Q: The target is a bacterial co-chaperone DjlA N-terminal domain-containing protein.

Target sequence: MTREEALNIIGICLTMARVDLEFSQDEKHLLHELCNSISISDKEKGQMKSISGSLSEMVQRVENEDSKNTLVELLSLVAATDGFVDDVEENLLIKVMSNCGIKSDTHPYFGDDGLLDAAKVTEDRENVIVRLQEWASSHPPA

Starting minibinder: NELEEARDELEERIEKLEEEGKLTEEQKFDLFIYGYLIDRYRRNIENERNREKVAKLLEEAFEIIEEIEQ

Predicted structure:
């Protein structure tokens, strides 16, 4: 995963978190933790504000298979932040997964009913954050 | 237009507060999120839903700033 892909992924996460015009404190705390985990610089925050294109075009710029898996993991964290899953956020997540070629019906975060399982996502949250921090330690901001 | 002027004013006031050392790290982050979302939605401001989102995001960001400046 490149830092450009990571910024793009964070931008997708920010956009999904406000899809319903609500912005909870739990979502703000998660997004803050994600940005801190990659040691986002002030310069990179400026670069993110220049990211162009629709959400779909942003997803298409995530090309590496590891980056696609990271995108799905982080979006799942956002969708499950408050302990239940909103239908709008889940539908968006499933569309993003389809664009990445990742099947929701076989993904570890999805239950037998074909829906995102907030408990499975929450159990993996710390592992996802640690992996992101480890990636960042070898990919410092330029 | 009014939203563009408000967005420009927001950025000026954020920059001033940052130069004065008046922003906590949490406040800097919150204002960054609002700035990011405002910039995404205002790129297609002719869309009425995007206009509503920008107006609401601006209002929320100015509330944060006004609390700091009290």
């Amino acid at each position: 995963m490149t830092r450009e892909e990571a910024l793009n992924i964070i931008g997708i996460c920010l956009t999904m978190a406000r899809v319903d015009l609500e912005f909870s404190q739990d979502e703000k705390h998660l997004l803050h933790e994600l940005c801190n985990s990659i040691s986002i610089s002030d310069k990179e925050k400026g670069q993110m504000k220049s990211i162009s294109g629709s959400l779909s075009e942003m997803v298409q710029r995530v090309e590496n298979e590891d980056s696609k898996n990271t995108l799905v993991e982080l979006l799942s964290l956002v969708a499950a932040t408050d302990g239940f899953v909103d239908d709008v956020e889940e539908n968006l997540l499933i569309k993003v997964m389809s664009n990445c070629g990742i099947k929701s019906d076989t993904h570890p975060y999805f239950g037998d009913d074909g829906l995102l399982d907030a408990a499975k996502v929450t159990e993996d949250r710390e592992n996802v954050i640690v992996r992101l921090q480890e990636w960042a330690s070898s990919h410092p901001p330029a | 237009n009014e939203l563009e002027e408000a967005r420009d004013e927001l950025e000026e006031r954020i920059e001033k507060l940052e130069e004065e050392g008046k922003l906590t790290e949490e406040q800097k982050f919150d204002l960054f999120i609002y700035g990011y979302l405002i910039d995404r939605y205002r790129r297609n401001i002719e869309n009425e839903r995007n206009r509503e989102k920008v107006a609401k995001l601006l209002e929320e960001a100015f509330e944060i700033i006004e609390e700091i400046e009290q």

A: Every complex and binding outcome discussed here is a computed prediction rather than a measurement.

Q: What happens with lysine in place of the binder's Glu26 and valine in place of Phe32?

A: Predicted affinity falls sharply. Phe32 lies against the target's Lys45 and Met48, while Glu26 only grazes its His29 and His32. The variant cannot be placed reliably, so its contacts are unknown. Valine may be too short to stand in for the ring, but the charge reversal could also matter.

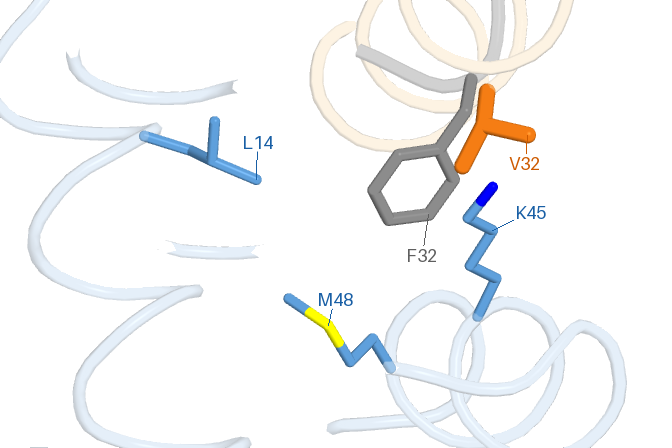
Valine (orange) in place of Phe32 (gray), overlaid on the earlier pose, with target Leu14, Lys45 and Met48 (blue). Only one of the repeated predictions is pictured each time, with dashes for its possible hydrogen bonds; a bond that most other predictions lack is treated as absent in the text.

Q: And arginine in place of Lys53, with glycine in place of Lys56?

A: The pair is predicted to be harmless but no help, so the starting sequence remains the working design. Arginine rests on target Leu21 as lysine does, and Lys56 has only glancing contacts to give up.

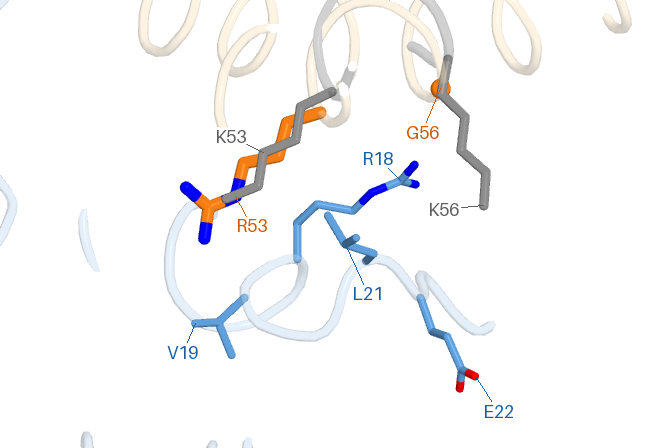
Arginine in place of Lys53 and glycine in place of Lys56, with target Arg18, Val19, Leu21 and Glu22.

Q: What about tryptophan in place of Tyr34 and glutamate in place of Arg40?

A: This scores below the working design. Tyr34 hydrogen-bonds to target Lys28, and Arg40 to the backbone of target Gly53. Glutamate cannot donate such a bond, but without a dependable model of the variant, neither mutation can be singled out.

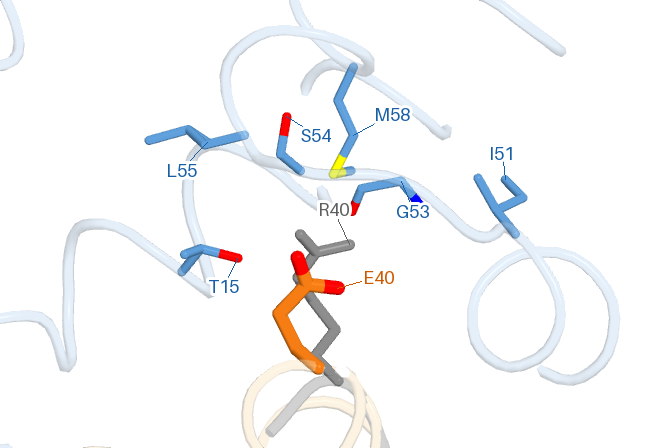
Glutamate in place of Arg40, with target Thr15, Ile51, Gly53 and Ser54.

Q: How does phenylalanine in place of Tyr36 fare, with valine in place of Arg40?

A: Predicted affinity holds about level, and the working design stays. Hydrogen bonds to the target backbone at Gly11 and Gly53 disappear, but the ring still sits against target Gly11, Leu14, Met48 and Lys49 and now meets Ser52. This suggests that Tyr36's ring matters more than its hydroxyl.

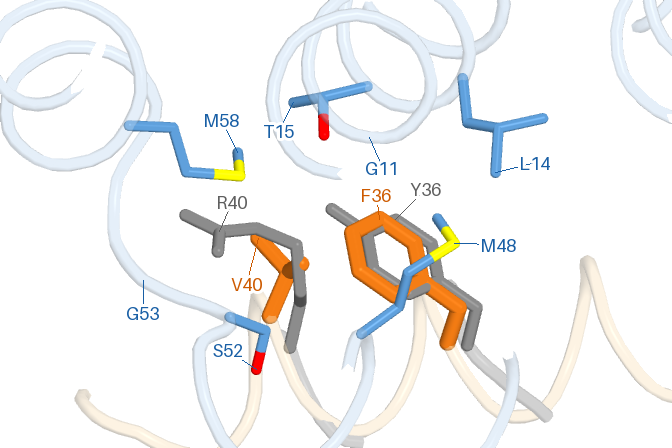
Phenylalanine in place of Tyr36 and valine in place of Arg40, with target Gly11, Leu14, Met48 and Gly53.

Q: What does leucine in place of Ile33 do?

A: Predicted affinity rises sharply, and this becomes the working design. Leucine keeps isoleucine's contacts with target Leu14 and Phe23 and also reaches Leu31. It is the same size but branches farther from the backbone, which probably fits this hydrophobic patch better. Nearby, binder Phe32 and Leu37 gain contacts with target Leu14 and Phe23 respectively, and binder Tyr36 hydrogen-bonds to target Thr15.

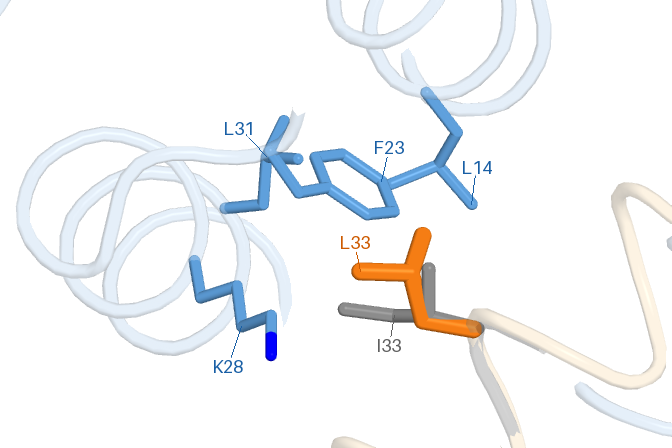
Leucine in place of Ile33, with target Leu14, Phe23, Lys28 and Leu31.

Q: This step puts tyrosine in place of Gly35 and valine in place of Tyr36. What follows?

A: It scores far below the working design. The new tyrosine leans on target Lys49, but valine loses Tyr36's hydrogen bonds to target Gly11 and Thr15 and its packing against Gly11. Binder Glu11 also loses its salt bridge to Lys49. The missing ring, the added bulk or both could be responsible.

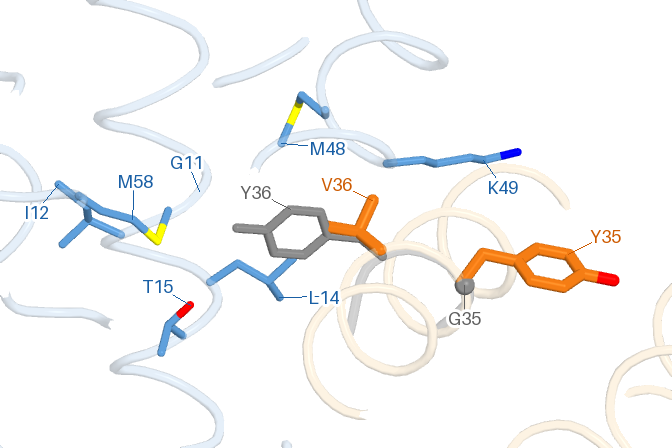
Tyrosine in place of Gly35 and valine in place of Tyr36, with target Gly11, Thr15, Met48 and Lys49.

Q: And arginine in place of Leu33, with tyrosine in place of Leu37?

A: Together they are predicted to be harmful. Arginine keeps target Phe23 but loses Leu14 and Leu31, and brings a positive charge near target Lys28. Tyrosine trades target Arg18 and Phe23 for Leu14 and Val19. New salt bridges from binder Glu26 and Asp30 to Lys28 apparently cannot compensate.

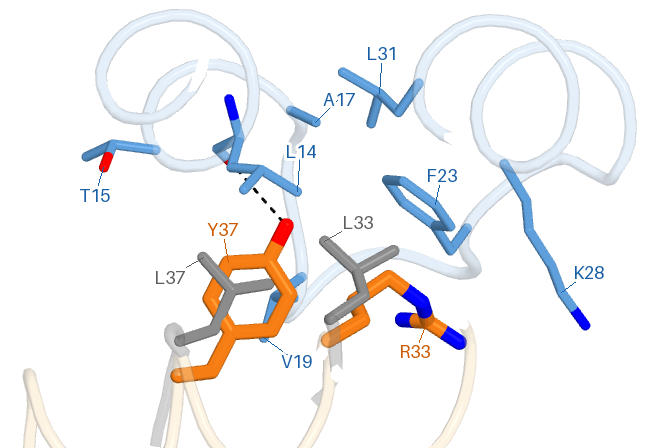
Arginine in place of Leu33 and tyrosine in place of Leu37, with target Leu14, Val19, Phe23 and Lys28.

Q: What about glutamine in place of both Glu11 and Leu33?

A: Predicted affinity falls steeply. Glu11's salt bridge to target Lys49 becomes a hydrogen bond, and Gln33 touches target Leu14 and Phe23 but not Leu31. A polar amide is probably costly among these oily side chains, though the lost charge pair may contribute.

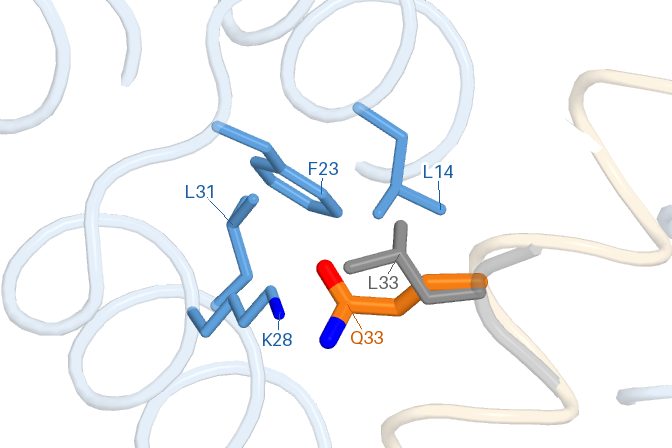
Glutamine in place of Leu33, with target Leu14, Phe23, Lys28 and Leu31.

Q: How does glutamate in place of Tyr34 do?

A: It scores below the working design, where Tyr34 lies against target Phe23. Glutamate forms a salt bridge with target Arg18 instead, and binder Leu33 slips off target Leu31. Aromatic packing seems worth more here than the new charge pair.

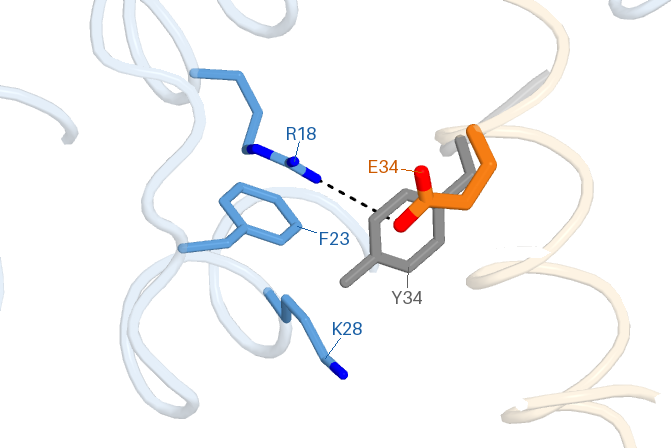
Glutamate in place of Tyr34, with target Arg18, Phe23 and Lys28.

Q: And glutamine in place of Glu60, with valine in place of Ile68?

A: Predicted affinity rises, and both mutations are kept. Position 60 gives up its salt bridge to target Arg18, while position 68 has no lasting target contact before or after. Binder Asp30 gains packing and a salt bridge with target Lys28, which may help, but the mutated residues' own contacts don't explain the gain.

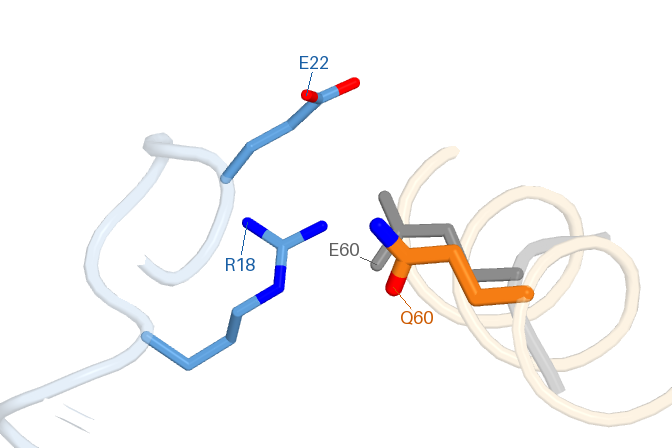
Glutamine in place of Glu60, with target Arg18 and Glu22.

Q: What comes of glutamine in place of both Glu26 and Tyr41?

A: The step is predicted to be very harmful. Glu26 hydrogen-bonds to target His29, whereas Gln26 nestles against target His29 and His32 and bonds to His32 and the Lys28 backbone. Position 41 loses a faint touch on target Thr15. Elsewhere, binder Glu11 and Tyr34 lose their bonds to target Lys49 and Lys28 respectively, perhaps outweighing the new contacts.

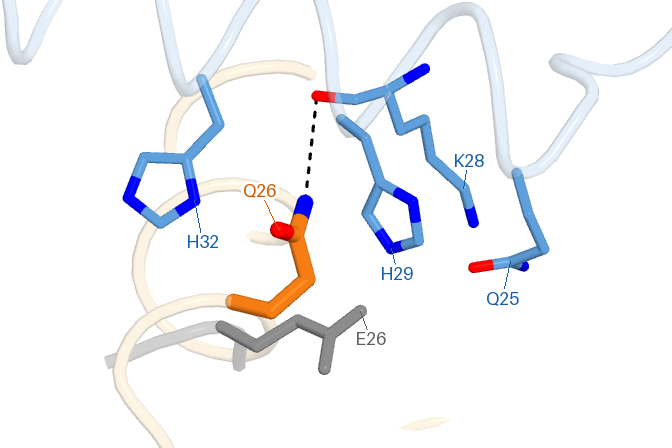
Glutamine in place of Glu26, with target Gln25, Lys28, His29 and His32.

Q: What about methionine in place of both Leu37 and Gln60?

A: Predicted affinity falls. Met37 meets target Phe23 just as leucine does, and position 60 still makes no stable contact. Binder Leu33 loses target Leu31, but the contacts offer no clear cause.

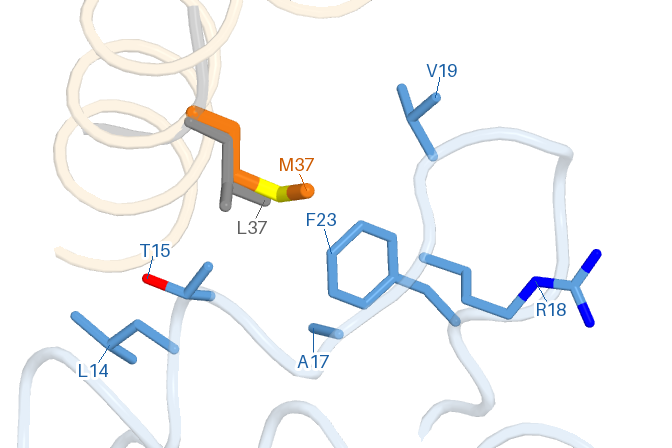
Methionine in place of Leu37, with target Leu14, Thr15, Arg18 and Phe23.

Q: And aspartate in place of Leu57?

A: This mutation is predicted to be harmful. Leucine only brushes target Phe23, while aspartate forms a salt bridge with target Arg18. However, binder Asp30 and Leu33 lose packing against target Lys28 and Leu31 respectively. Aspartate is a poor helix former and costly to shield from water, which may outweigh its bridge.

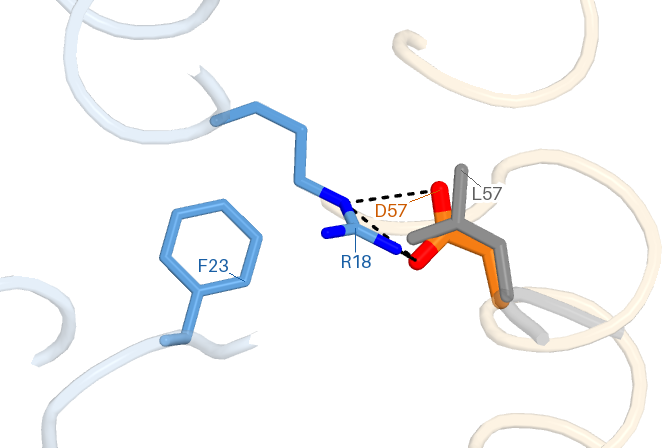
Aspartate in place of Leu57, with target Arg18 and Phe23.

Q: How does valine in place of Phe32 fare, with proline in place of Leu57?

A: It scores far below the working design, and no trustworthy binding arrangement emerges. The ring that covers target Leu14, Lys45 and Met48 is gone, and proline may disrupt the binder's third helix. Either could account for the drop.

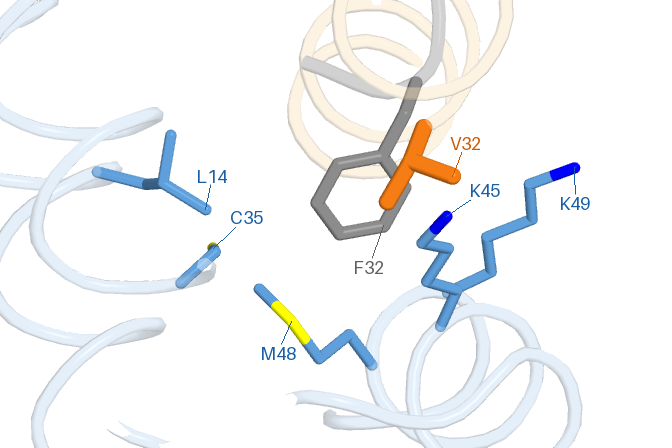
Valine in place of Phe32, with target Leu14, Cys35, Lys45 and Met48.

Q: And isoleucine in place of Phe32, with glutamine in place of Asp39?

A: Predicted affinity again falls sharply, with the binder's placement uncertain. Glutamine lacks the charge for Asp39's salt bridge to target Lys49. Every replacement of Phe32 so far fares badly, suggesting that a branched aliphatic side chain cannot replace the ring, although each comes with another mutation.

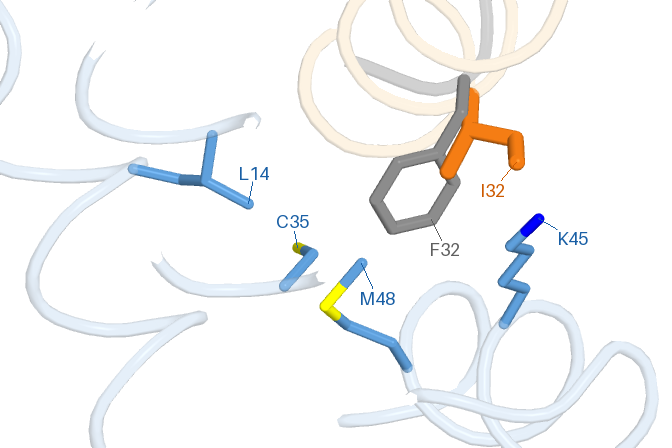
Isoleucine in place of Phe32, with target Leu14, Cys35, Lys45 and Met48.

Q: What happens with arginine in place of Glu19 and methionine in place of Gln60?

A: The pair is predicted to be helpful and joins the working design. Neither residue at position 19 holds a target contact, while Met60 now grazes target Leu21 and Phe23. Binder Lys53 gains a hydrogen bond to the backbone of target Val19, and binder Lys56 settles against Leu21. A closer fit to that loop may offset Leu33 and Tyr34 losing target Leu31 and Phe23 respectively. It also hints that Met37 is the liability in the earlier methionine pair.

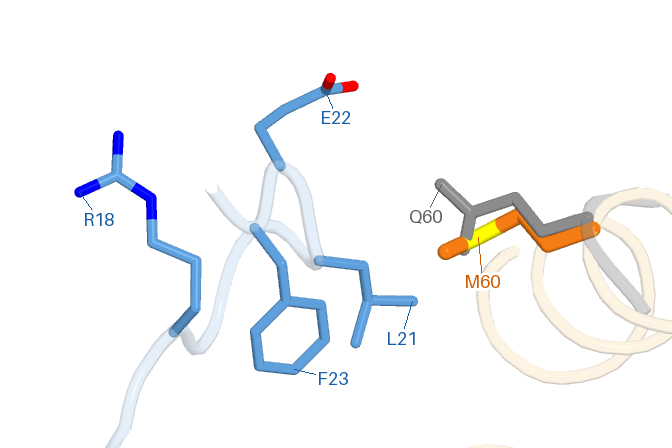
Methionine in place of Gln60, with target Arg18, Leu21, Glu22 and Phe23.

Q: What about histidine in place of Phe29 and leucine in place of Met60?

A: That scores far below the working design. Phe29 spans target Leu31, His32 and Cys35, whereas the smaller, more polar histidine retains only His32. Leu60 does rest on target Phe23, so losing phenylalanine is the likelier cause, though it isn't isolated.

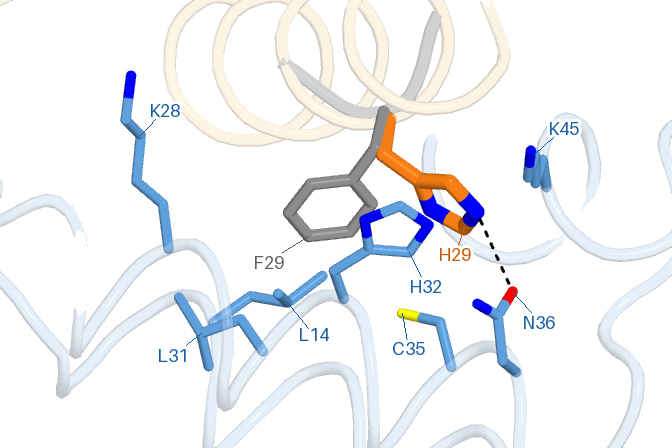
Histidine in place of Phe29, with target Leu31, His32 and Cys35.

Q: And histidine in place of Arg40, with glutamine in place of Arg43?

A: Predicted affinity rises, and both are carried forward. His40 exchanges hydrogen bonds to the target backbone at Ile51 and Gly53 for packing against target Thr15 and Ser54. Where Arg43 bonds to the target backbone at Lys49 and Ile51, Gln43 bonds at Ile51 and Gly53 and touches Ser52. Binder Leu33 regains target Leu31, and binder Leu37 meets Thr15. The shorter pair may simply fit this loop better.

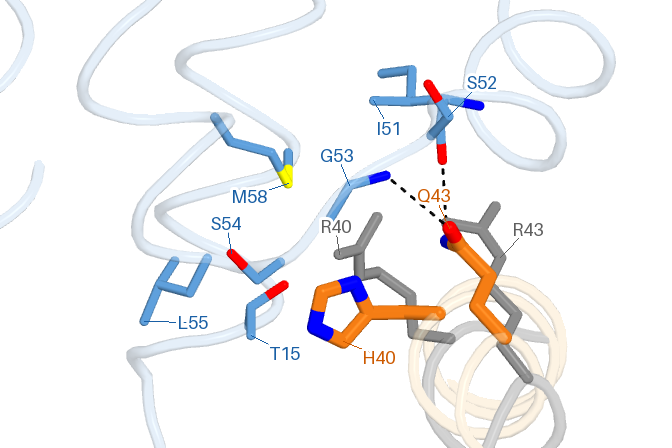
Histidine in place of Arg40 and glutamine in place of Arg43, with target Thr15, Ile51, Ser52, Gly53 and Ser54.

Q: Which design comes out best overall?

A: The one carrying Arg19, Leu33, His40, Gln43, Met60 and Val68. Its predicted affinity is far above the start's, and its interface is modelled with confidence.

Final sequence: NELEEARDELEERIEKLEREGKLTEEQKFDLFLYGYLIDHYRQNIENERNREKVAKLLEMAFEIIEEVEQ

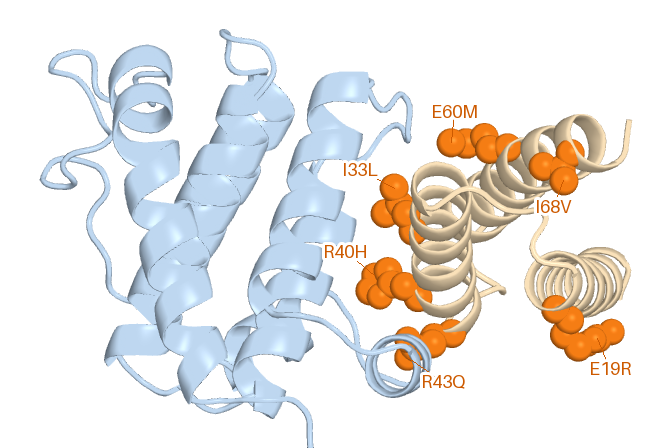
The final complex, with the target pale blue, the binder pale orange and side chains that differ from the start as orange spheres.

Q: So what does this target want from a binder?

A: The predictions favor a hydrophobic face on the binder's second helix. That means phenylalanine at 29 for target Leu31, His32 and Cys35, phenylalanine at 32 for target Leu14, Lys45 and Met48, and an aromatic ring at 36 over target Gly11. Leucine at 33, against target Leu14, Phe23 and Leu31, has the clearest support, with binder Tyr34 and Leu37 worth keeping beside it.

Around that core, they favor acidic binder residues facing the target's lysines: Asp30 for Lys28, and Glu11 and Asp39 for Lys49. Binder His40 and Gln43 together suit the target loop from Ile51 to Ser54, while binder Lys53 and Lys56 engage the loop around target Leu21.

They disfavor variants that shrink the core rings, put polar side chains at 33 or place proline in the third helix. Acids at 34 or 57 also lower predicted affinity, even though each makes a salt bridge with target Arg18.